Researcher: The target is the probable chemoreceptor glutamine deamidase CheD, from bacteria, and the binder is a nanobody. Residues in both are numbered sequentially along the chain.
Target sequence: MNRIVIGVADLKISSNIEDMLITYALGSCIAVAVYDPVVKVGGLLHFMLPDSKLDLNKAKAAPAMFADTGIPLLFKSCYRLGAKKRRMIVKVAGGASSTDNSNYFRVGQKNITALRKIFWKNNVLIDGEDTGGGHNRTVSLDIFSGKVVVKNSSGVWKEL
Starting nanobody: QVQLVESGGGLVQAGGSLRLSCAASGAAVRNLNMTWFRQAPGKEREFVAAVRRNGGSTTYLPSVKGRFTISRDNAKNTVYLQMSSLKPEDTAVYYCGGGYSYNPIRPSDIDYWGQGTQVTVSS

Computed backbone of the complex, before any changes:
């Protein structure tokens, strides 16, 4: 099993059934895991901010940083490997509030709102969700099975 | 190749109960929206019940709601339709369907079909 680490403001896709995609330390950030079980193509996105209008230059250089640029890129990248939108299983986690910058907006909640709006507007069902609260999360996607596991900061694991 | 095989049909008296099974191979039911349809003689195939892959949310034809229960056993790769308080109007061939469509209530939304099992409800 190959562990492929996704950093902040990044995404990775895989069609290799030996791969596990994993991303760590989700505070106010969101992990979006997508999987087509027919072709066994999966992707994992770690985005930080809800809207590319917050910094257009960063959105151009690092589109995975934002929900509105990162989520379409994640899906398009999976399509290039043969995934189909109607088959995509979508699971999301993150958006904690206690790790937000206390001087500004609640980034975690804004990320959750942006995420839901984007998927609603595109008729994409969120198949599993572990968002909000005040704890950090680690998220993994196993390419063989499509299993998404969330580990919270206390070490408790659950499958979405 | 995905196969769906229905079983559990038969003859039952009105007011009785019957449990249909749909065993899948070639695909995991946990990744599918699973649906039951039925077809009475001379009628079009009619949606009965669906269970979605997203934690098992269910939808029912109004005339069967409260009498029929769809469920899924991912370990056995099987979907069930528990039918109770059966009426002669429930007489039909029951088909198991599976697919990926968001709202699988029309036959065109179904990617995989079973061969059907006959349910006959006598008065």
């Amino acid at each position: 099993m190959n562990r492929i680490v996704i950093g902040v403001a990044d995404l990775k896709i895989s069609s290799n059934i030996e791969d596990m995609l994993i991303t760590y330390a989700l505070g106010s950030c969101i992990a979006v895991a997508v999987y087509d079980p027919v072709v066994k193509v999966g992707g994992l996105l770690h985005f930080m901010l809800p809207d590319s209008k917050l910094d257009l230059n960063k959105a151009k250089a690092a589109p995975a940083m934002f929900a509105d640029t990162g989520i379409p890129l994640l899906f398009k990248s999976c399509y290039r490997l043969g995934a189909k939108k109607r088959r995509m299983i979508v699971k999301v986690a993150g958006g904690a509030s206690s790790t937000d910058n206390s001087n500004y907006f609640r980034v975690g909640q804004k990320n959750i709102t942006a995420l839901r709006k984007i998927f609603w507007k595109n008729n994409v069902l969120i198949d599993g969700e572990d968002t909000g609260g005040g704890h950090n999360r680690t998220v993994s996607l196993d390419i063989f099975s499509g299993k998404v596991v969330v580990k919270n900061s206390s070490g408790v694991w659950k499958e979405l | 190749q995905v196969q769906l095989v229905e079983s559990g049909g038969g003859l039952v008296q009105a007011g009785g109960s019957l449990r249909l099974s749909c065993a899948a191979s070639g695909a995991a039911v946990r990744n599918l929206n699973m649906t039951w349809f039925r077809q009475a003689p001379g009628k079009e195939r009619e949606f009965v019940a669906a269970v979605r892959r997203n934690g098992g949310s269910t939808t029912y034809l109004p005339s069967v709601k409260g009498r029929f229960t769809i469920s899924r056993d991912n370990a056995k790769n099987t979907v069930y339709l528990q039918m109770s308080s059966l009426k002669p109007e429930d007489t039909a061939v029951y088909y198991c369907g599976g697919g990926y469509s968001y709202n699988p209530i029309r036959p065109s939304d179904i990617d995989y079909w079973g061969q059907g099992t006959q349910v006959t409800v006598s008065s």
The structures and the effects discussed here are all computed by prediction models, and none has been confirmed by experiment.

Round one changes the binder's first CDR loop. Does Asn31Ser improve binding to the target?

Modeller: No, predicted binding gets worse, so the starting design stays the best design so far. Asn31 packs against the target's Pro37 and Ile89. The shorter Ser31 isn't placed reliably by the model, and it probably offers too little surface to cover those two residues.

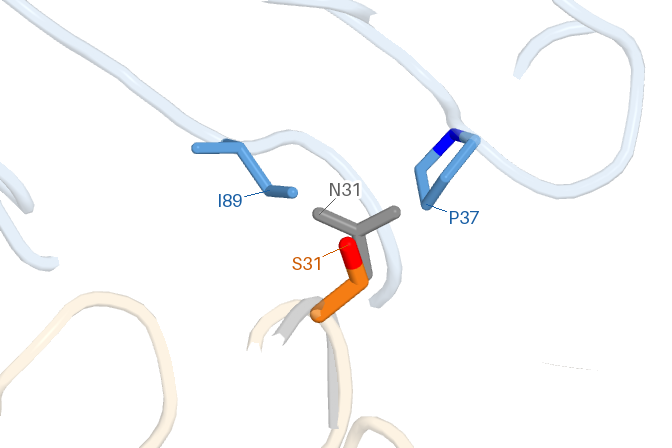
Asn31Ser laid onto the earlier design's pose, with the old side chain gray, the new one orange and the target's Pro37 and Ile89 blue. The close-ups each come from a single predicted structure, whose polar contacts are dashed; some don't hold up in repeat predictions, and the text doesn't count them.

Researcher: Round two moves to the third CDR loop. What happens to binding of the target when the binder carries Asp111Glu?

Modeller: Binding probably deteriorates, and the substitution is dropped. Asp111 forms a salt bridge with the target's Arg86. Glu111 has the same negative charge but is longer, and its position is uncertain in the model. The likely reason is length: the extra reach may not suit the space beside Arg86.

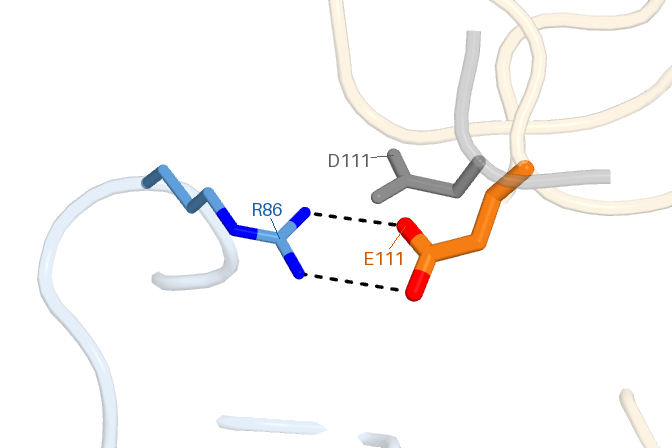
Asp111Glu beside the target's Arg86.

Researcher: Could you give me your verdict on Gly99Leu, also in the third CDR loop: a help, a hindrance, or neither for binding the target?

Modeller: A help, by prediction, and Leu99 is carried forward in the best design so far. Neither Gly99 nor Leu99 has a lasting contact with the target. Elsewhere, the binder's Asn54 gains a hydrogen bond to the backbone of the target's Asp127, while Arg53 loses one to the backbone of Met88. That is an even trade, so the contacts don't really explain the gain.

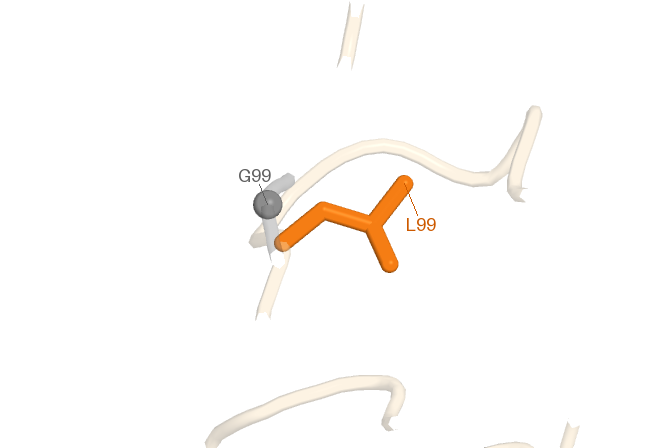
Gly99Leu, with no target residue close enough to be drawn.

Researcher: With Leu99 in place, does Tyr102Asn disrupt the binder's association with the target?

Modeller: No, the predicted association is about the same, and Tyr102 stays. This third-loop tyrosine packs on the target's Leu125 and hydrogen-bonds to Asp127. Asn102 still packs on Leu125 but loses the hydrogen bond. Keeping the Leu125 contact may be enough to hold the prediction level.

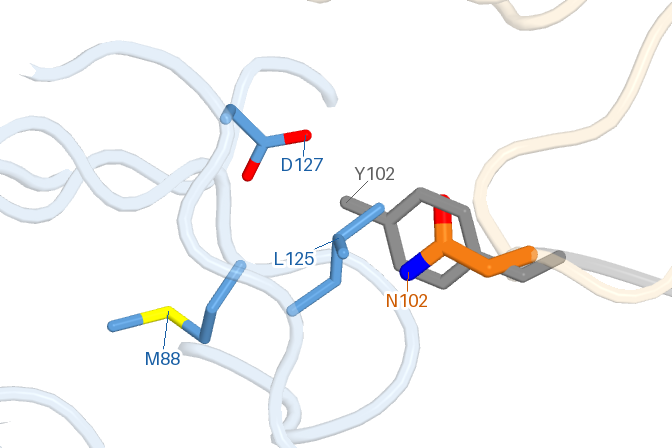
Tyr102Asn near the target's Met88, Leu125 and Asp127.

Researcher: Back to the residue facing Arg86. Does Asp111Gln improve binding to the target?

Modeller: No, it makes predicted binding far worse, and Asp111 is kept. The salt bridge to the target's Arg86 can't survive, because glutamine has no charge. The model finds no dependable place for Gln111, which is also longer than aspartate, so charge and length could both contribute.

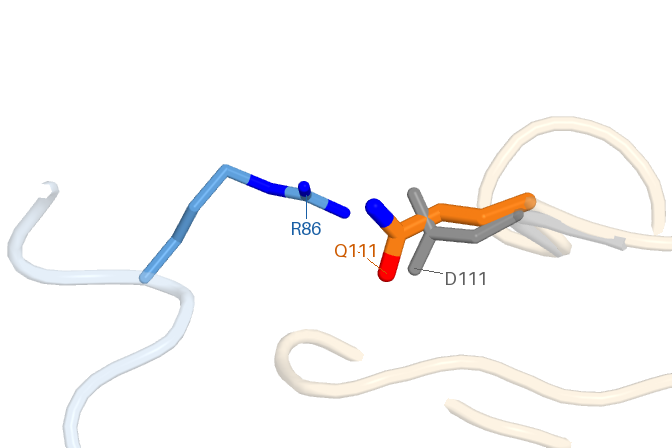
Asp111Gln laid onto the earlier design's pose, beside the target's Arg86.

Researcher: Now the second CDR loop. What happens to binding of the target when the binder carries Asn54Arg?

Modeller: Binding probably deteriorates, and by a large margin, so Asn54 remains. It packs on the target's Asp127 and hydrogen-bonds to that residue's backbone. An arginine might be expected to like an acidic neighbour, yet Arg54 isn't confidently placed. It is probably too bulky for a spot that a small asparagine fills.

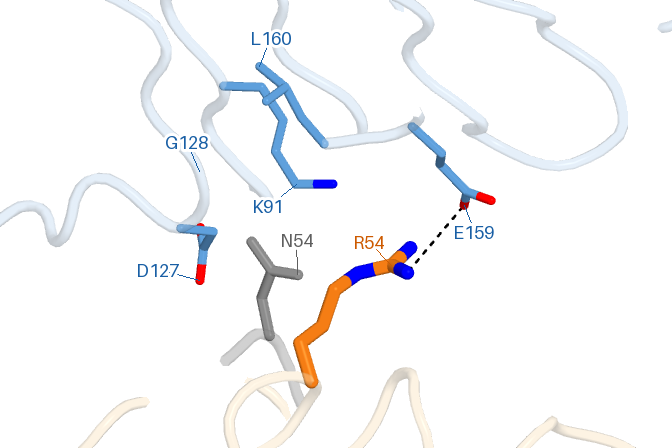
Asn54Arg near the target's Lys91, Asp127, Gly128, Glu159 and Leu160.

Researcher: Could you give me your verdict on Asp111Asn: a help, a hindrance, or neither for binding the target?

Modeller: A hindrance, and a large one in the prediction; the best design so far is unchanged. Asparagine is nearly the same size as aspartate but uncharged, so the salt bridge with the target's Arg86 goes, and Asn111 has no settled position. Since size barely changes, the lost negative charge is the likeliest cause.

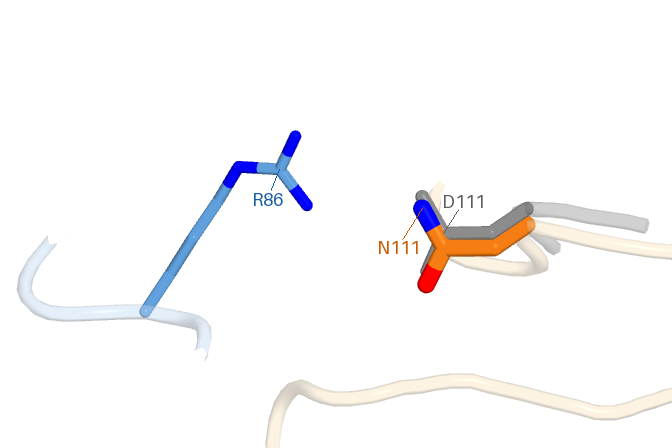
Asp111Asn beside the target's Arg86.

Researcher: The next round makes two substitutions together, one in the first CDR loop and one in the third. Does Arg30Ser/Ser101Gly disrupt the binder's association with the target?

Modeller: Yes, the predicted association is badly disrupted, and neither substitution is kept. Arg30 forms a salt bridge with the target's Glu159, which an uncharged serine can't replace. Ser101 only just reaches Arg86. Neither new residue is placed with confidence. Losing the salt bridge is the more obvious damage, but this round can't separate the two.

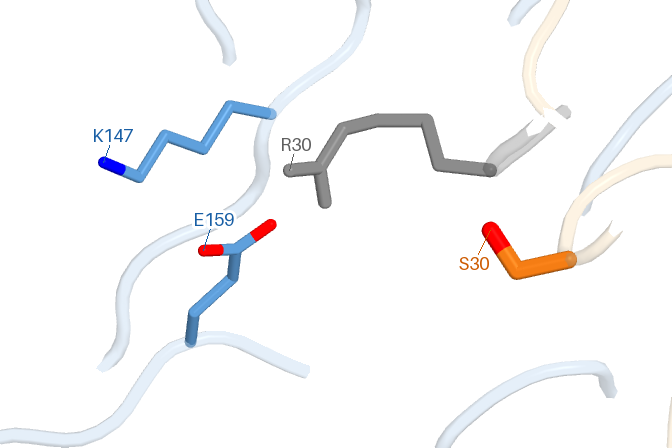
Arg30Ser, one of the pair, near the target's Lys147 and Glu159.

Researcher: Does Tyr112Thr, near the end of the third CDR loop, improve binding to the target?

Modeller: No, it makes predicted binding far worse, and Tyr112 stays. This tyrosine makes only marginal contact with the target's Val38, and Thr112 isn't reliably positioned. So slight a contact doesn't account for so large a loss, and nothing else in the predicted interface offers a better explanation.

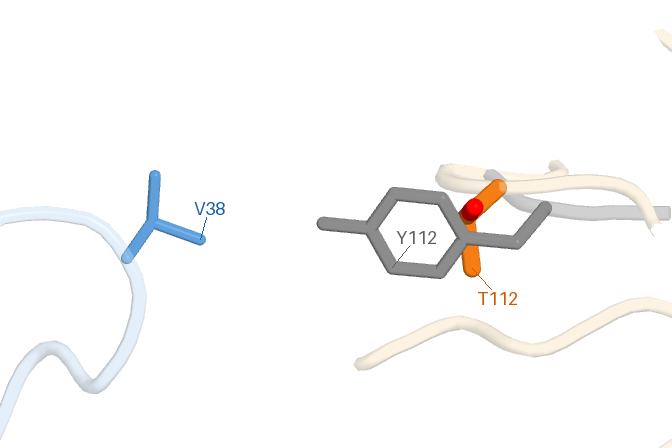
Tyr112Thr near the target's Val38.

Researcher: What happens to binding of the target when the binder carries Asp109Leu, in the same loop?

Modeller: Binding probably deteriorates, so Asp109 is retained. It sits at the edge of the target's Arg86, and Leu109 has no steady contact at all. The binder's Tyr102 also stops packing on Leu125. Swapping an acidic residue for a greasy one near a positively charged arginine is a plausible cause.

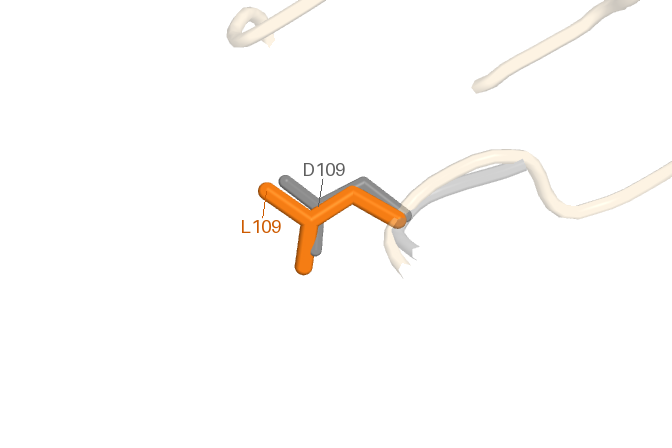
Asp109Leu, with no target residue close enough to be drawn.

Researcher: Could you give me your verdict on Asn54Ile: a help, a hindrance, or neither for binding the target?

Modeller: A hindrance, again a large one by prediction, and Asn54 stays. Isoleucine's side chain can't hydrogen-bond, so the link to the backbone of the target's Asp127 is lost, and the model gives Ile54 no firm position. The spot probably needs a polar side chain.

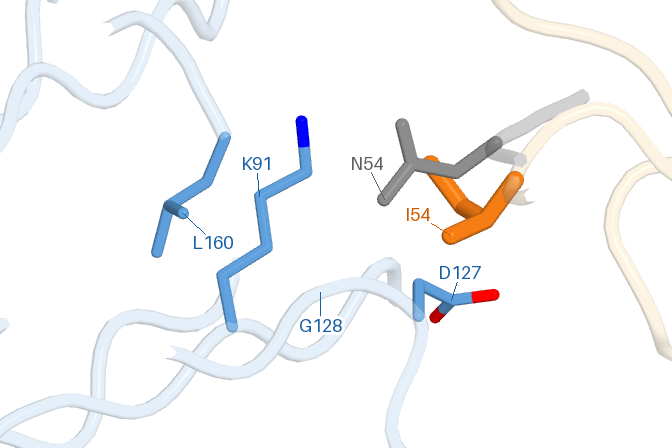
Asn54Ile near the target's Lys91, Asp127, Gly128 and Leu160.

Researcher: Another pair, from the second and third CDR loops. Does Arg52Ser/Tyr100His disrupt the binder's association with the target?

Modeller: Yes, the predicted association is severely disrupted, and both substitutions are dropped. Arg52 has only a fringe contact with the target's Leu125, and Ser52 has none that lasts. Tyr100 packs on Pro37, Val38 and Arg87; His100 keeps the last two but loses Pro37. Histidine's smaller ring may cover less, though the loss can't be assigned to either change alone.

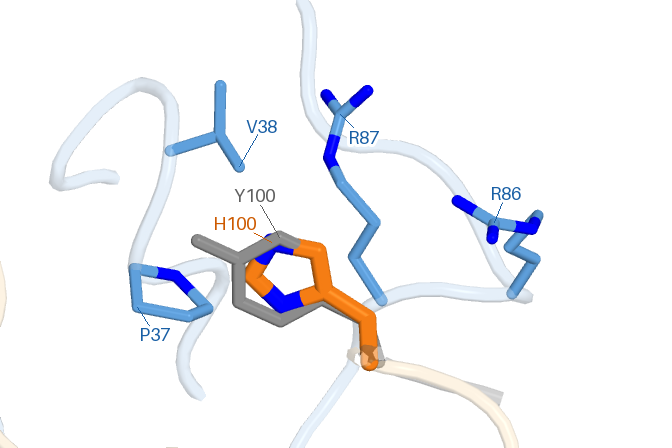
Tyr100His, one of the pair, near the target's Pro37, Val38, Arg86 and Arg87.

Researcher: Returning to the first CDR loop, does Asn31His improve binding to the target?

Modeller: Yes, predicted binding improves, and His31 joins Leu99 in the best design so far. Histidine still packs on the target's Pro37 and Ile89, as asparagine did, and adds a hydrogen bond to the backbone of Ser145. A larger side chain that is both aromatic and polar probably suits this spot because it can do both jobs.

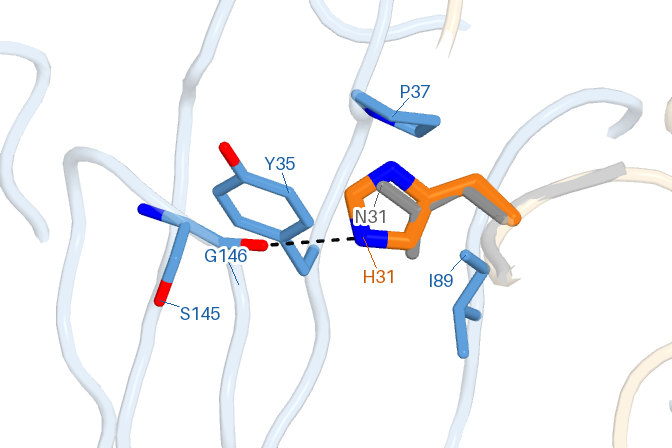
Asn31His near the target's Tyr35, Pro37, Ile89, Ser145 and Gly146.

Researcher: What happens to binding of the target when that design carries Asp111Tyr?

Modeller: Binding probably deteriorates, by a large margin, and Asp111 is kept. Tyr111 does find contacts, packing on the target's Arg86 and Arg87, but the salt bridge to Arg86 is gone and the binder's predicted pose shifts. Aromatic packing apparently doesn't make up for the missing negative charge.

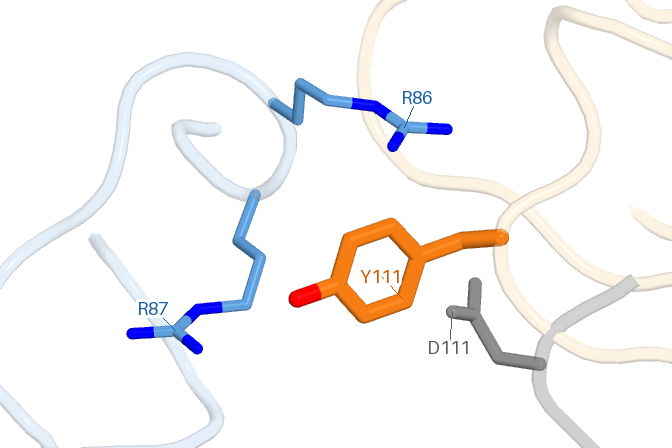
Asp111Tyr near the target's Arg86 and Arg87.

Researcher: Two third-loop substitutions come together next. Could you give me your verdict on Ser101Gly/Asp109Glu: a help, a hindrance, or neither for binding the target?

Modeller: A help, by prediction, and both are carried forward with His31 and Leu99. Before and after, positions 101 and 109 make only slight contact with the target's Arg86. The visible gain is elsewhere: the binder's Tyr102 now packs on Val124. Glu109 keeps the negative charge near Arg86, which may matter, but the pair can't be split to credit either one.

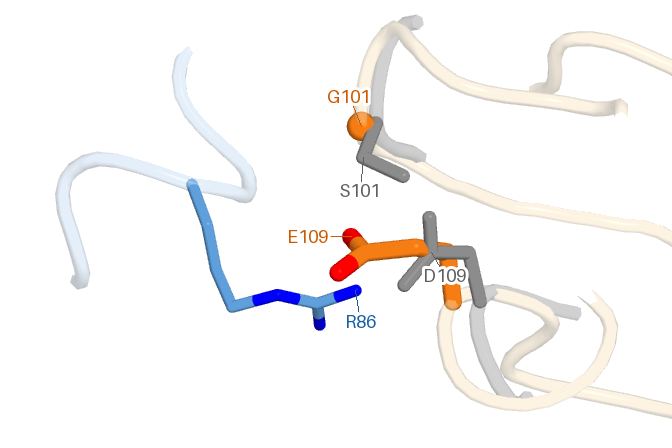
Ser101Gly/Asp109Glu near the target's Arg86.

Researcher: Does Tyr102Leu/Asp111Gly disrupt the binder's association with the target?

Modeller: Yes, the predicted association is strongly disrupted, and the best design so far stands. Tyr102 now packs on the target's Val124 and Leu125 and hydrogen-bonds to the backbone of Leu125, which leucine's side chain can't do. Gly111 has no side chain to pair with Arg86. Neither new residue is placed reliably, and the two losses can't be told apart.

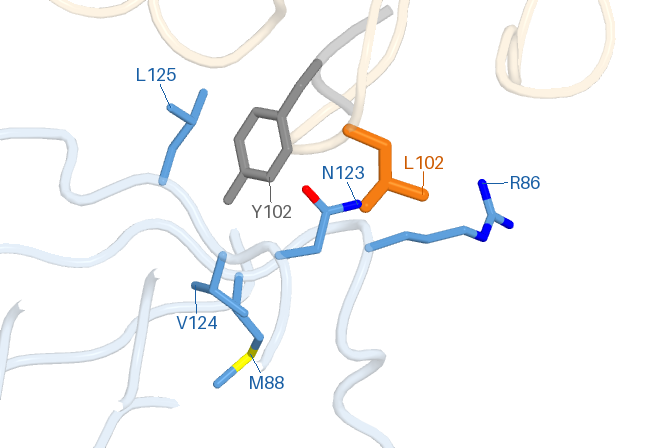
Tyr102Leu, one of the pair, near the target's Arg86, Met88, Asn123, Val124 and Leu125.

Researcher: Does Tyr100Asp improve binding to the target?

Modeller: No, it makes predicted binding far worse, and Tyr100 stays. The tyrosine packs on the target's Pro37, Val38 and Arg87, whereas Asp100 has no trustworthy position. A small charged side chain is probably a poor replacement for an aromatic ring against proline and valine, even with an arginine nearby.

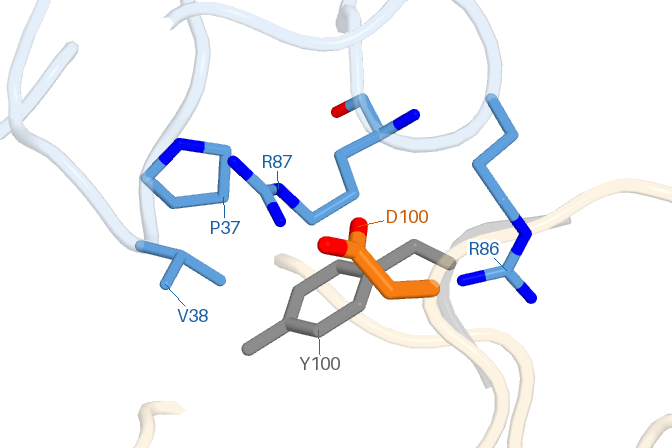
Tyr100Asp laid onto the earlier design's pose, near the target's Pro37, Val38, Arg86 and Arg87.

Researcher: What happens to binding of the target when the binder carries Arg53Tyr, in the second CDR loop?

Modeller: Binding probably deteriorates, and heavily, so Arg53 is kept. Tyr53 still packs on the target's Ile89 but can't form the salt bridge to Asp127. The binder's Arg52 picks up that salt bridge instead, yet Asn54 stops packing on Asp127 and Tyr102 loses its hydrogen bond to Leu125's backbone. The replacement charge pair probably doesn't offset the disturbance around it.

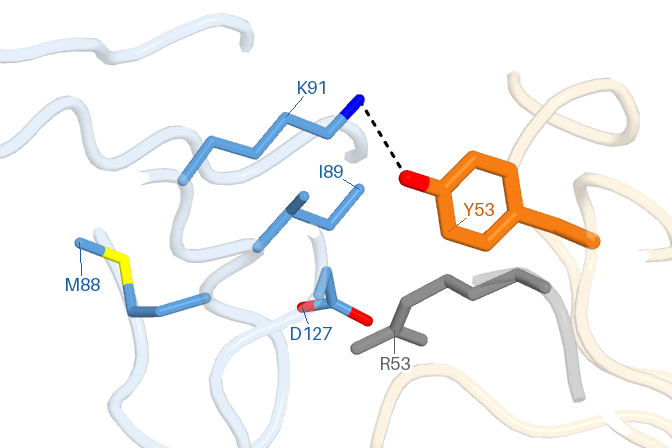
Arg53Tyr near the target's Met88, Ile89, Lys91 and Asp127.

Researcher: Which design ends up as the overall best?

Modeller: The one carrying Asn31His, Gly99Leu, Ser101Gly and Asp109Glu. It is predicted to bind far better than the starting nanobody, though the model is only moderately confident in its interface.
Final nanobody: QVQLVESGGGLVQAGGSLRLSCAASGAAVRHLNMTWFRQAPGKEREFVAAVRRNGGSTTYLPSVKGRFTISRDNAKNTVYLQMSSLKPEDTAVYYCGGLYGYNPIRPSEIDYWGQGTQVTVSS

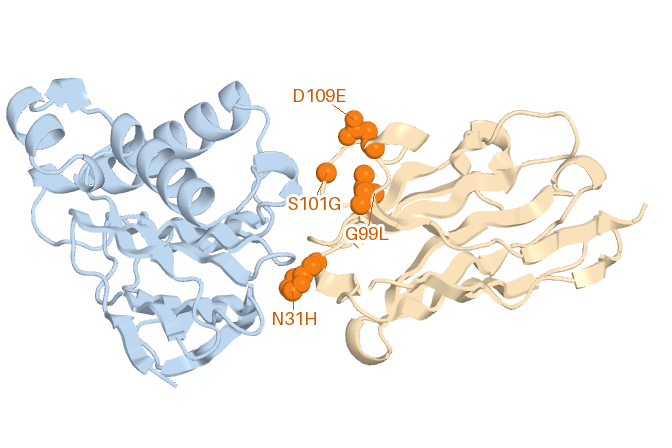
The whole final complex, with the target pale blue, the binder pale orange and the side chains that differ from the start shown as orange spheres.

Researcher: What does this target want from a binder?

Modeller: The predictions favor charges matched to the target's own. Asp111 should stay aspartate opposite Arg86: every replacement tried there loses, including the longer glutamate and the similarly sized but neutral asparagine, though glycine was tried only in a pair. Arg53 is best kept opposite Asp127, and Arg30 probably belongs opposite Glu159, though it was only tested alongside another change.

Around Pro37, Val38 and Ile89, the predictions favor aromatic surface. Tyr100 should stay aromatic and preferably tyrosine, with some doubt because histidine was tried only in a pair. At position 31, histidine does better than asparagine, and serine does worse. Position 54 wants a small polar residue, since both arginine and isoleucine fail beside Asp127. Position 102 is more forgiving: asparagine roughly matches tyrosine there, while leucine was tested only in a losing pair.

Some lessons rest on less. Leu99 helps and Thr112 hurts without contacts that explain why. An acidic residue at 109 looks preferable to leucine, but glutamate's benefit is shared with Gly101. Above all, the predictions advise against removing the negative charge that faces Arg86, or putting bulk or grease where Asn54 meets Asp127.